A nanobody against a ParE-like toxin domain, mutation by mutation

We begin with a nanobody of 125 residues, modelled against a type II toxin-antitoxin system ParE-like toxin domain from Dyadobacter. It sits with its CDR2 loop against a largely helical surface of the target and its CDR3 loop alongside a strand. All the structures and binding effects here are predictions, and nothing has been measured.

The target sequence is: MRYKVIVTSKVLKYIKKLSARDYKIVANALEGLAADPYAGDVKKMKAYDHTFRKRAGNYRIIYEINGDILLVDVLDIGDRKNIYE

The starting design is: QVQLQESGGGLVQPGGSLRLSCAASGFTFSDYSMSWVRQAPGEGREWVSYILLPYDFTYYADSVKGRFTIARDNVKNTLYLLMDSLKSDDTAVYYCARHNKDTFVLGGPDGLDVWGQGTQVTVSS

The two are predicted to dock like this:
């Protein structure tokens, strides 16, 4: 069962500026969310309902899961040193 | 006018190969991520493959992984789908489609803003 993964324009602009190496790491992680948004280095964020963090190399991807409609909404992404400590 | 036109479909035996082409016109082809989507009779549209900007990394549905190859030629403004080891389950109309610049949708046919008319692929003994 595949999830639809939606990336906001903010997140899209961020990932388009990445090096080829970092882009591949992040894009593979986003594709992995479509296959299984619960798999991998994933943690539920306590402050928010249905919000998760997935680690992809030095980046963290913040997203919401709506299981009723098989949707992943990617809210934010950032380098761990700047955003997600 | 923004257009995508698929070609290269046809009748092929199981185990056979086909190359689909998609000619793009009326927009800057190299500025867009691109996809192939298929629809079998009586079924919904199923994502097959996409090629993502800016580095043209490729991704495939599990059902075609290892058998199909997406490629693009930005000089000829053409998207390709090289299909090997075809199976009867691959019988469908194949559509070329352009990703929306302002939204990025993975894992399905949503987020595609321009579609071709489709080319029929029939895999039959």
């Amino acid at each position: 069962m595949r999830y639809k993964v939606i990336v906001t324009s903010k997140v899209l602009k961020y990932i388009k500026k990445l090096s080829a190496r970092d882009y591949k790491i992040v894009a593979n992680a986003l594709e992995g969310l479509a296959a299984d948004p619960y798999a991998g280095d994933v943690k539920k964020m306590k402050a928010y309902d249905h919000t998760f963090r997935k680690r992809a190399g030095n980046y963290r991807i913040i997203y919401e899961i709506n299981g009723d409609i098989l949707l992943v909404d990617v809210l934010d992404i950032g380098d761990r040193k700047n955003i997600y400590e | 006018q923004v257009q995508l036109q698929e070609s290269g479909g046809g009748l092929v035996q199981p185990g056979g190969s086909l190359r689909l082409s998609c000619a793009a016109s009326g927009f800057t082809f190299s500025d867009y991520s691109m996809s192939w989507v298929r629809q079998a009779p009586g079924e919904g549209r199923e994502w097959v493959s996409y090629i993502l900007l800016p580095y043209d990394f490729t991704y495939y549905a599990d059902s075609v992984k290892g058998r199909f190859t997406i490629a693009r030629d930005n000089v000829k403004n053409t998207l390709y789908l090289l299909m090997d080891s075809l199976k009867s389950d691959d019988t469908a109309v194949y559509y070329c489609a352009r990703h929306n610049k302002d939204t990025f949708v993975l894992g399905g046919p949503d987020g595609l803003d321009v579609w071709g008319q489709g080319t029929q692929v029939t895999v039959s003994s």

Numbering runs sequentially along each chain and follows no antibody scheme. In CDR2, Leu53, Pro54, Tyr55 and Phe57 gather around the target's Tyr23, while Tyr50 and Tyr59 reach its Glu31. In CDR3, Phe104 and Leu106 pair backbone to backbone with the target's Val7 and Val5, and Asp110 forms a salt bridge with its Lys4. Each round mutates the baseline, meaning the best design so far, and is judged against it.

We first try P54N in CDR2, and it ranks far worse. The proline rests against the target's Tyr23, and with asparagine the nanobody can no longer be placed reliably. Proline offers both a nonpolar ring and a constrained backbone, and either could be what is missed.

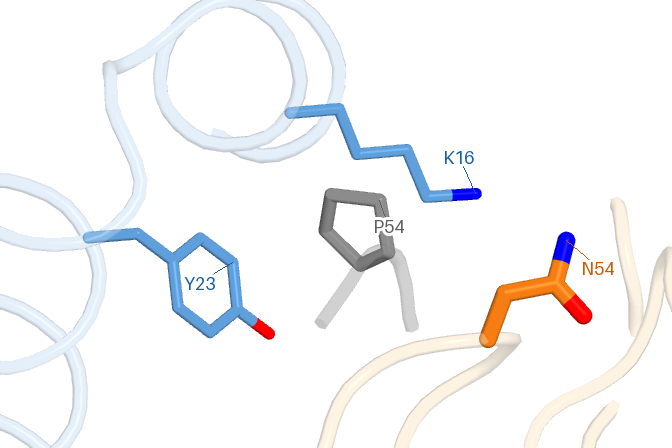
P54N near target Lys16 and Tyr23, with the variant laid onto the earlier design's pose, the old side chain gray, the new one orange and target residues blue. Each close-up shows one of several predicted models, with close polar atoms joined by dashes; some don't hold up in repeat predictions, and the text doesn't count them.

D110E, in CDR3, leaves predicted affinity about where it was. Glutamate keeps the negative charge and still lies against the target's Lys4, but the salt bridge is gone, which suggests that little depends on it.

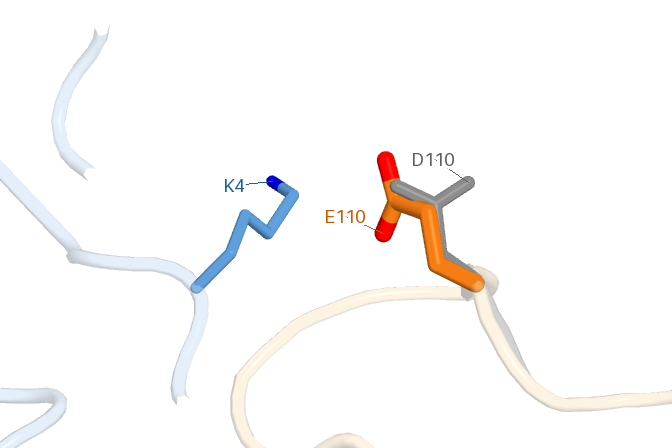
D110E beside target Lys4.

Back in CDR2, F57I ranks about the same as the baseline. Isoleucine touches the target's Tyr23 and Lys24 just as phenylalanine does, so an aromatic ring seems optional here.

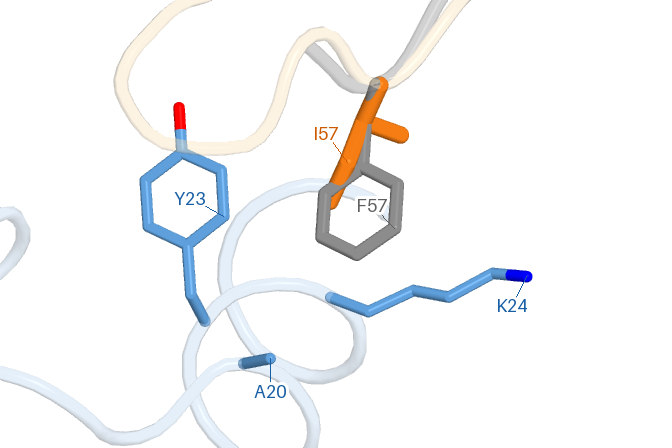
F57I with target Ala20, Tyr23 and Lys24.

P54M is predicted to weaken binding. In place of proline's contact with the target's Tyr23, we get an uncertain binding arrangement. Methionine is nonpolar but flexible, so hydrophobicity alone apparently cannot stand in for proline.

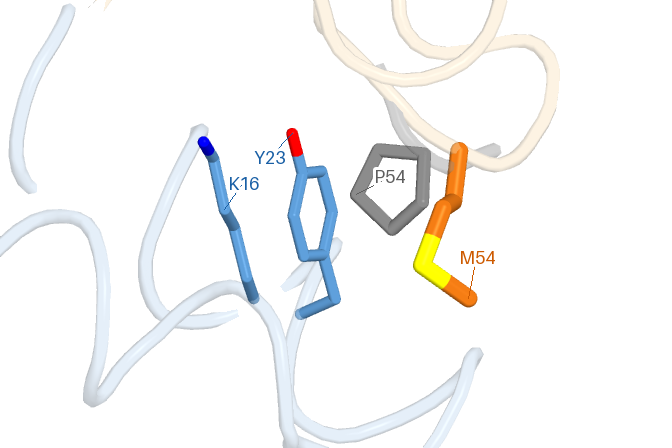
P54M with target Lys16 and Tyr23.

With L52E, also in CDR2, predicted affinity falls sharply. The leucine only grazes the target's Tyr23, yet the glutamate variant has no dependable pose. So light a contact hardly explains the loss; perhaps leucine supports the loop in a spot that tolerates charge poorly.

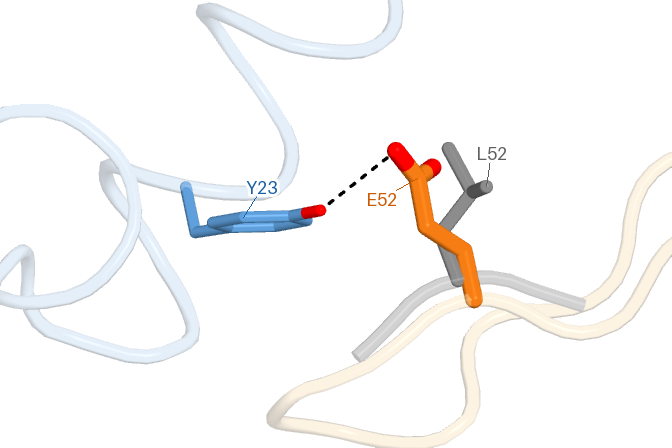
L52E near target Tyr23.

The next round pairs Y55V in CDR2 with G107D in CDR3, and ranks far worse. Tyr55 hydrogen bonds to the target's backbone at Leu18 and Ala20 and covers its Ser19, Ala20 and Tyr23, while Gly107 brushes its Arg2, Tyr3 and Ala34. The variant's placement is unresolved. Valine lacks tyrosine's reach and aspartate may crowd the glycine's space, but we cannot separate these effects.

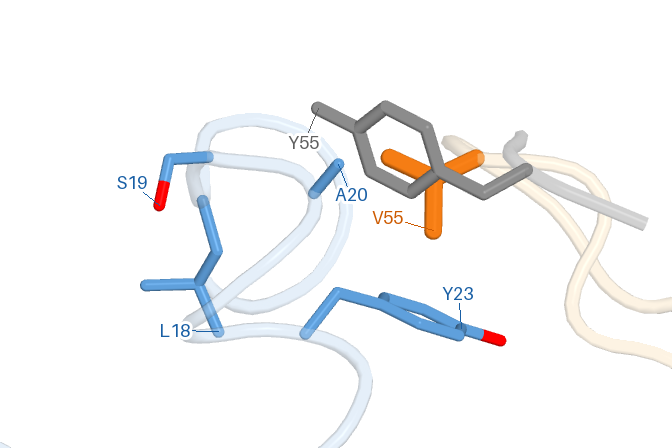
Y55V with target Leu18, Ser19, Ala20 and Tyr23.

Now we make L53D in CDR2, and predicted affinity rises. The backbone hydrogen bond to the target's Tyr23 remains, and aspartate adds a salt bridge to its Lys16. Engaging a lysine that leucine left unused is the likely benefit. L53D enters the baseline.

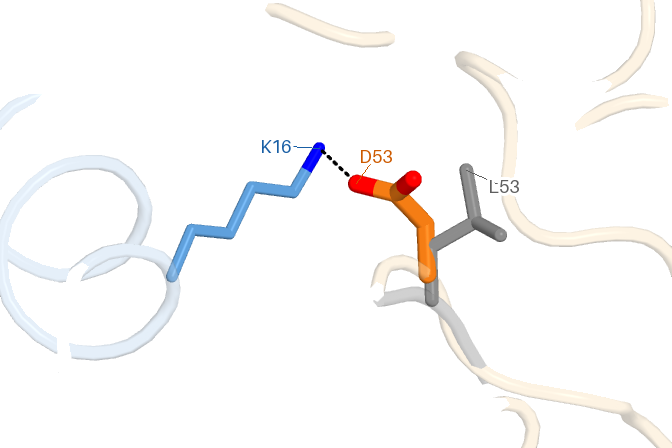
L53D beside target Lys16.

Together, F104Y and L106H in CDR3 make little difference to the ranking. Both keep their backbone pairing with the target strand. Tyrosine still touches the target's Val7 but loses Leu12, while histidine gives up the target's Leu30 for hydrogen bonds to Arg2 and Glu31 and packing against Arg2 and Ala34. Gains and losses may cancel, and neither mutation is kept.

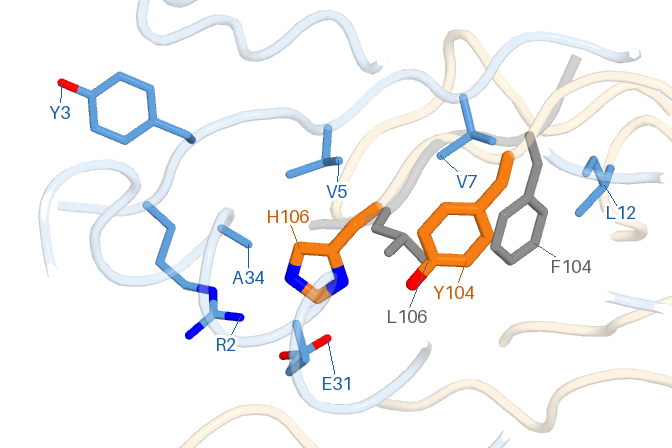
L106H and F104Y with target Arg2, Tyr3, Val5, Val7, Leu12, Glu31 and Ala34.

G108T, further along CDR3, is predicted to strengthen binding. Glycine has no lasting contact with the target, whereas threonine leans on its Lys4. The added packing may be responsible, possibly helped by a less flexible loop. We carry G108T forward.

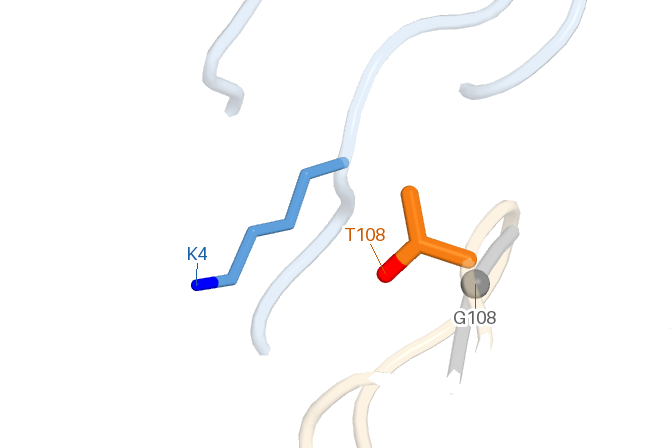
G108T beside target Lys4.

Next comes F104L, which ranks better and joins the baseline. Leucine keeps the backbone bond to the target's Val7 and the packing against its Val7 and Leu12, while the binder's Asp102 loses a backbone bond to target Ser9. These contacts don't explain the gain, though leucine may simply fit this nonpolar patch more comfortably.

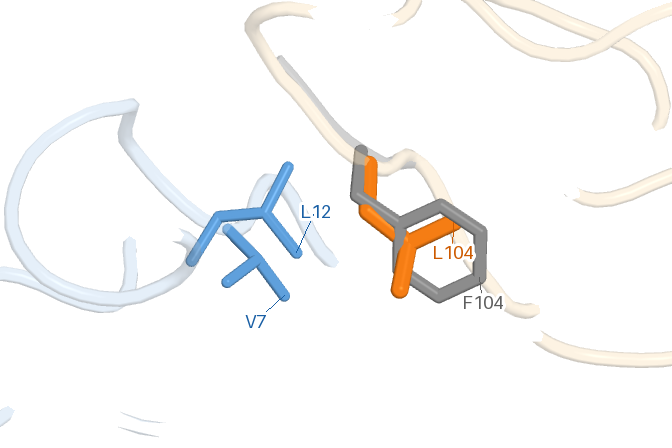
F104L with target Val7 and Leu12.

When we combine Y59D in CDR2 with D102Y in CDR3, predicted affinity falls a long way. Tyr59 lies across the target's Ala27, Asn28 and Glu31 and hydrogen bonds to Asn28. Aspartate retains only the Glu31 contact, bringing like charges together. At position 102, a faint touch on the target's Ser9 and Leu12 becomes a backbone bond to Ser9, while the binder's Gly107 loses its bond to target Arg2. Repulsion is a plausible cause, although the pair does not isolate it.

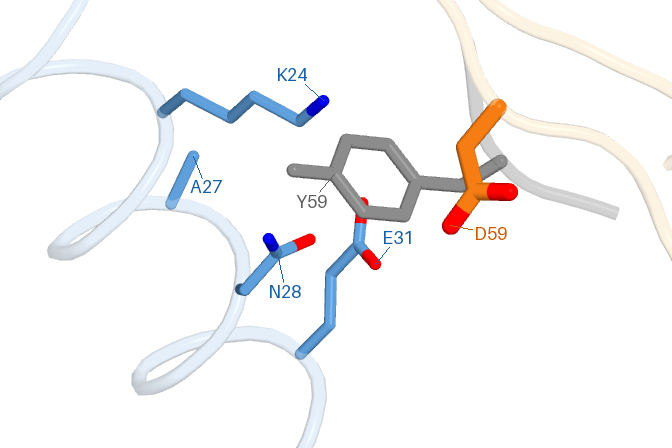
Y59D with target Lys24, Ala27, Asn28 and Glu31.

We then combine F57V in CDR2 with L112Y in CDR3, and the design ranks better. Valine stays against the target's Tyr23 and Lys24 but lacks the Ala20 contact that phenylalanine has in this baseline. Position 112 has no persistent target contact before or after. The binder also loses Tyr55's bond to target Ala20 and Asp110's salt bridge to target Lys4. The contacts leave the improvement unexplained, and both mutations go forward with the credit unassigned.

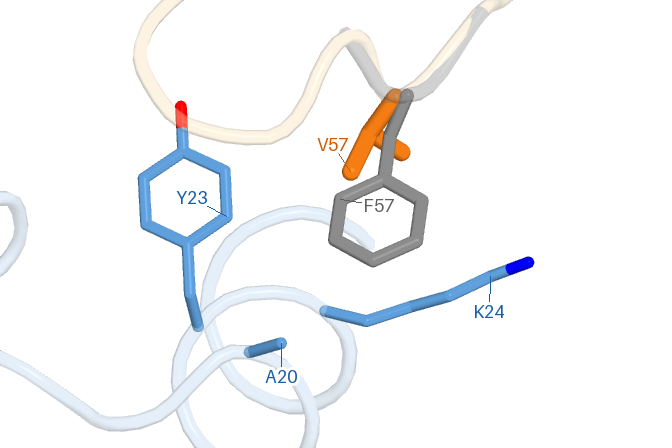
F57V with target Ala20, Tyr23 and Lys24.

V57A is predicted to weaken binding greatly. The packing against the target's Tyr23 and Lys24 disappears, and alanine merely skims its Ile69, pointing to a different pose. Since phenylalanine, isoleucine and valine all serve here, a lone methyl group is probably too small to seat the loop.

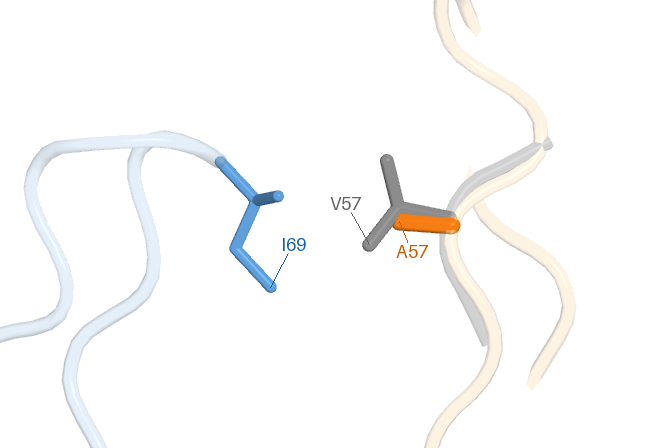
V57A near target Ile69, with the old binder laid onto the new pose.

With P54W, the design ranks far worse. Tryptophan touches the target's Lys16 and Tyr23, as proline now does, but other contacts suffer. The binder's Asp53 loses its backbone bond to target Tyr23, and its Tyr50 and Leu104 stop packing against target Glu31 and Val7. Asparagine, methionine and tryptophan have all ranked below proline, suggesting that its particular shape matters.

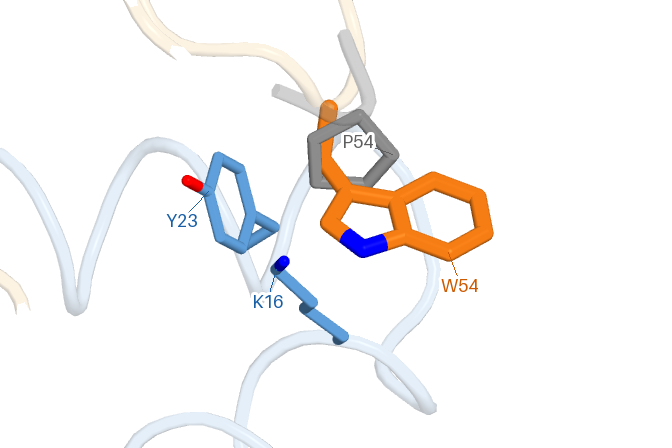
P54W with target Lys16 and Tyr23.

Predicted affinity holds about level with D53F and Y55H, so the baseline stands. Phenylalanine replaces the salt bridge to the target's Lys16 with packing and keeps the backbone bond to its Tyr23. Histidine reproduces tyrosine's bond to target Leu18 and its contacts with Ser19, Ala20 and Tyr23. The binder's Lys101 also gains a backbone bond to target Lys16, so there may be several useful ways to engage that lysine.

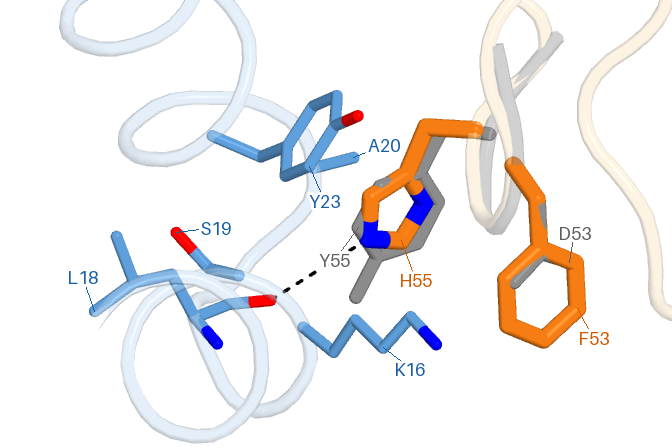
Y55H and D53F with target Lys16, Leu18, Ser19, Ala20 and Tyr23.

L106I ranks about the same and is not kept. Isoleucine preserves the backbone bond to the target's Val5 and the contact with its Leu30, and also reaches Glu31, while the binder's Tyr55 picks up packing against target Leu18. Extra contacts need not improve a prediction.

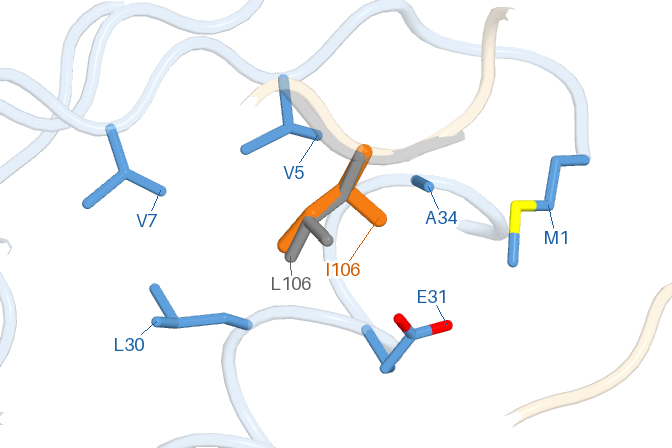
L106I with target Met1, Val5, Val7, Leu30, Glu31 and Ala34.

Making Y59W and L106Y together, we see predicted affinity fall steeply. Tryptophan covers the same target residues as Tyr59 but drops the hydrogen bonding to Asn28. Tyr106 keeps leucine's contacts and adds packing against target Val5 and Val7. Polar contacts return at the target's Ala20, Ser9 and Lys4, yet the binder's Tyr50 and Leu104 lose their packing against target Glu31 and Val7. Either larger ring could be unsettling its neighbours.

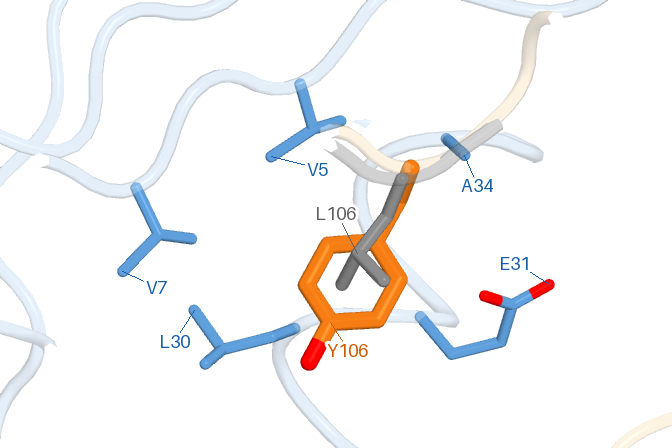
L106Y with target Val5, Val7, Leu30, Glu31 and Ala34.

L106F on its own ranks worse. Phenylalanine retains leucine's contacts and spreads onto the target's Val5, Val7 and Glu31, and the binder's Tyr59 gains a bond to the backbone of target Ala27. However, the binder's Tyr50 loses both its hydrogen bond and its packing with Glu31. The bulky ring seems to gain ground at Tyr50's expense.

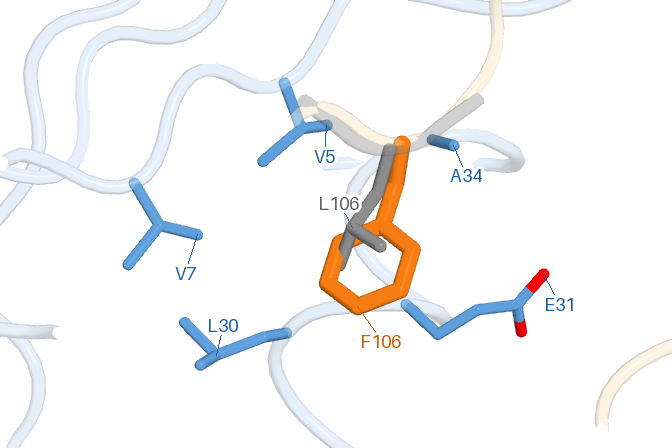
L106F with target Val5, Val7, Leu30, Glu31 and Ala34.

Y59Q leaves predicted binding essentially unchanged, and we keep tyrosine. Glutamine touches only the target's Glu31, giving up Ala27 and Asn28. Those contacts therefore look dispensable, and their loss alone is unlikely to explain the earlier rounds involving position 59.

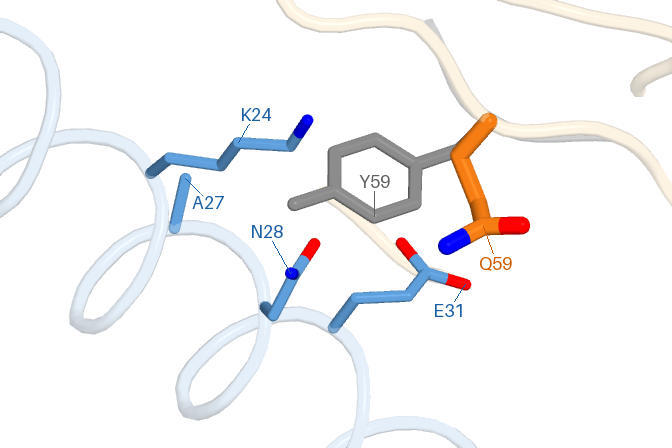
Y59Q with target Lys24, Ala27, Asn28 and Glu31.

The best design of the series carries L53D, F57V, F104L, G108T and L112Y. It ranks far better than the start, and its interface is predicted with confidence.

Its sequence is: QVQLQESGGGLVQPGGSLRLSCAASGFTFSDYSMSWVRQAPGEGREWVSYILDPYDVTYYADSVKGRFTIARDNVKNTLYLLMDSLKSDDTAVYYCARHNKDTLVLGTPDGYDVWGQGTQVTVSS

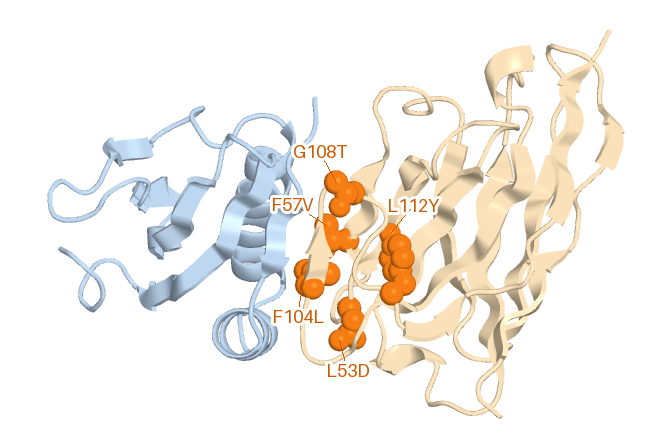
The whole final complex, with the target pale blue, the binder pale orange and the side chains that differ from the start as orange spheres.

So what does this target want from a binder? Around its Tyr23, the predictions favor a CDR2 with leucine at 52, proline at 54 and a nonpolar side chain at least as large as valine at 57. They favor a residue at 53 that engages the target's Lys16, as aspartate does, and a ring at 55 that can hydrogen bond to the target backbone. Near the target's Glu31, they favor preserving the contact from the binder's Tyr50 and placing a neutral residue such as tyrosine or glutamine at 59.

In CDR3, the predictions favor backbone pairing with the target's Val5 and Val7, with leucine at 104 and leucine or isoleucine at 106, plus threonine at 108 against target Lys4. They argue against replacing the proline, putting glutamate at 52, shrinking 57 to alanine or using phenylalanine at 106. On the less certain evidence of paired mutations, they also discourage valine at 55, aspartate or tryptophan at 59, tyrosine at 106 and aspartate at 107.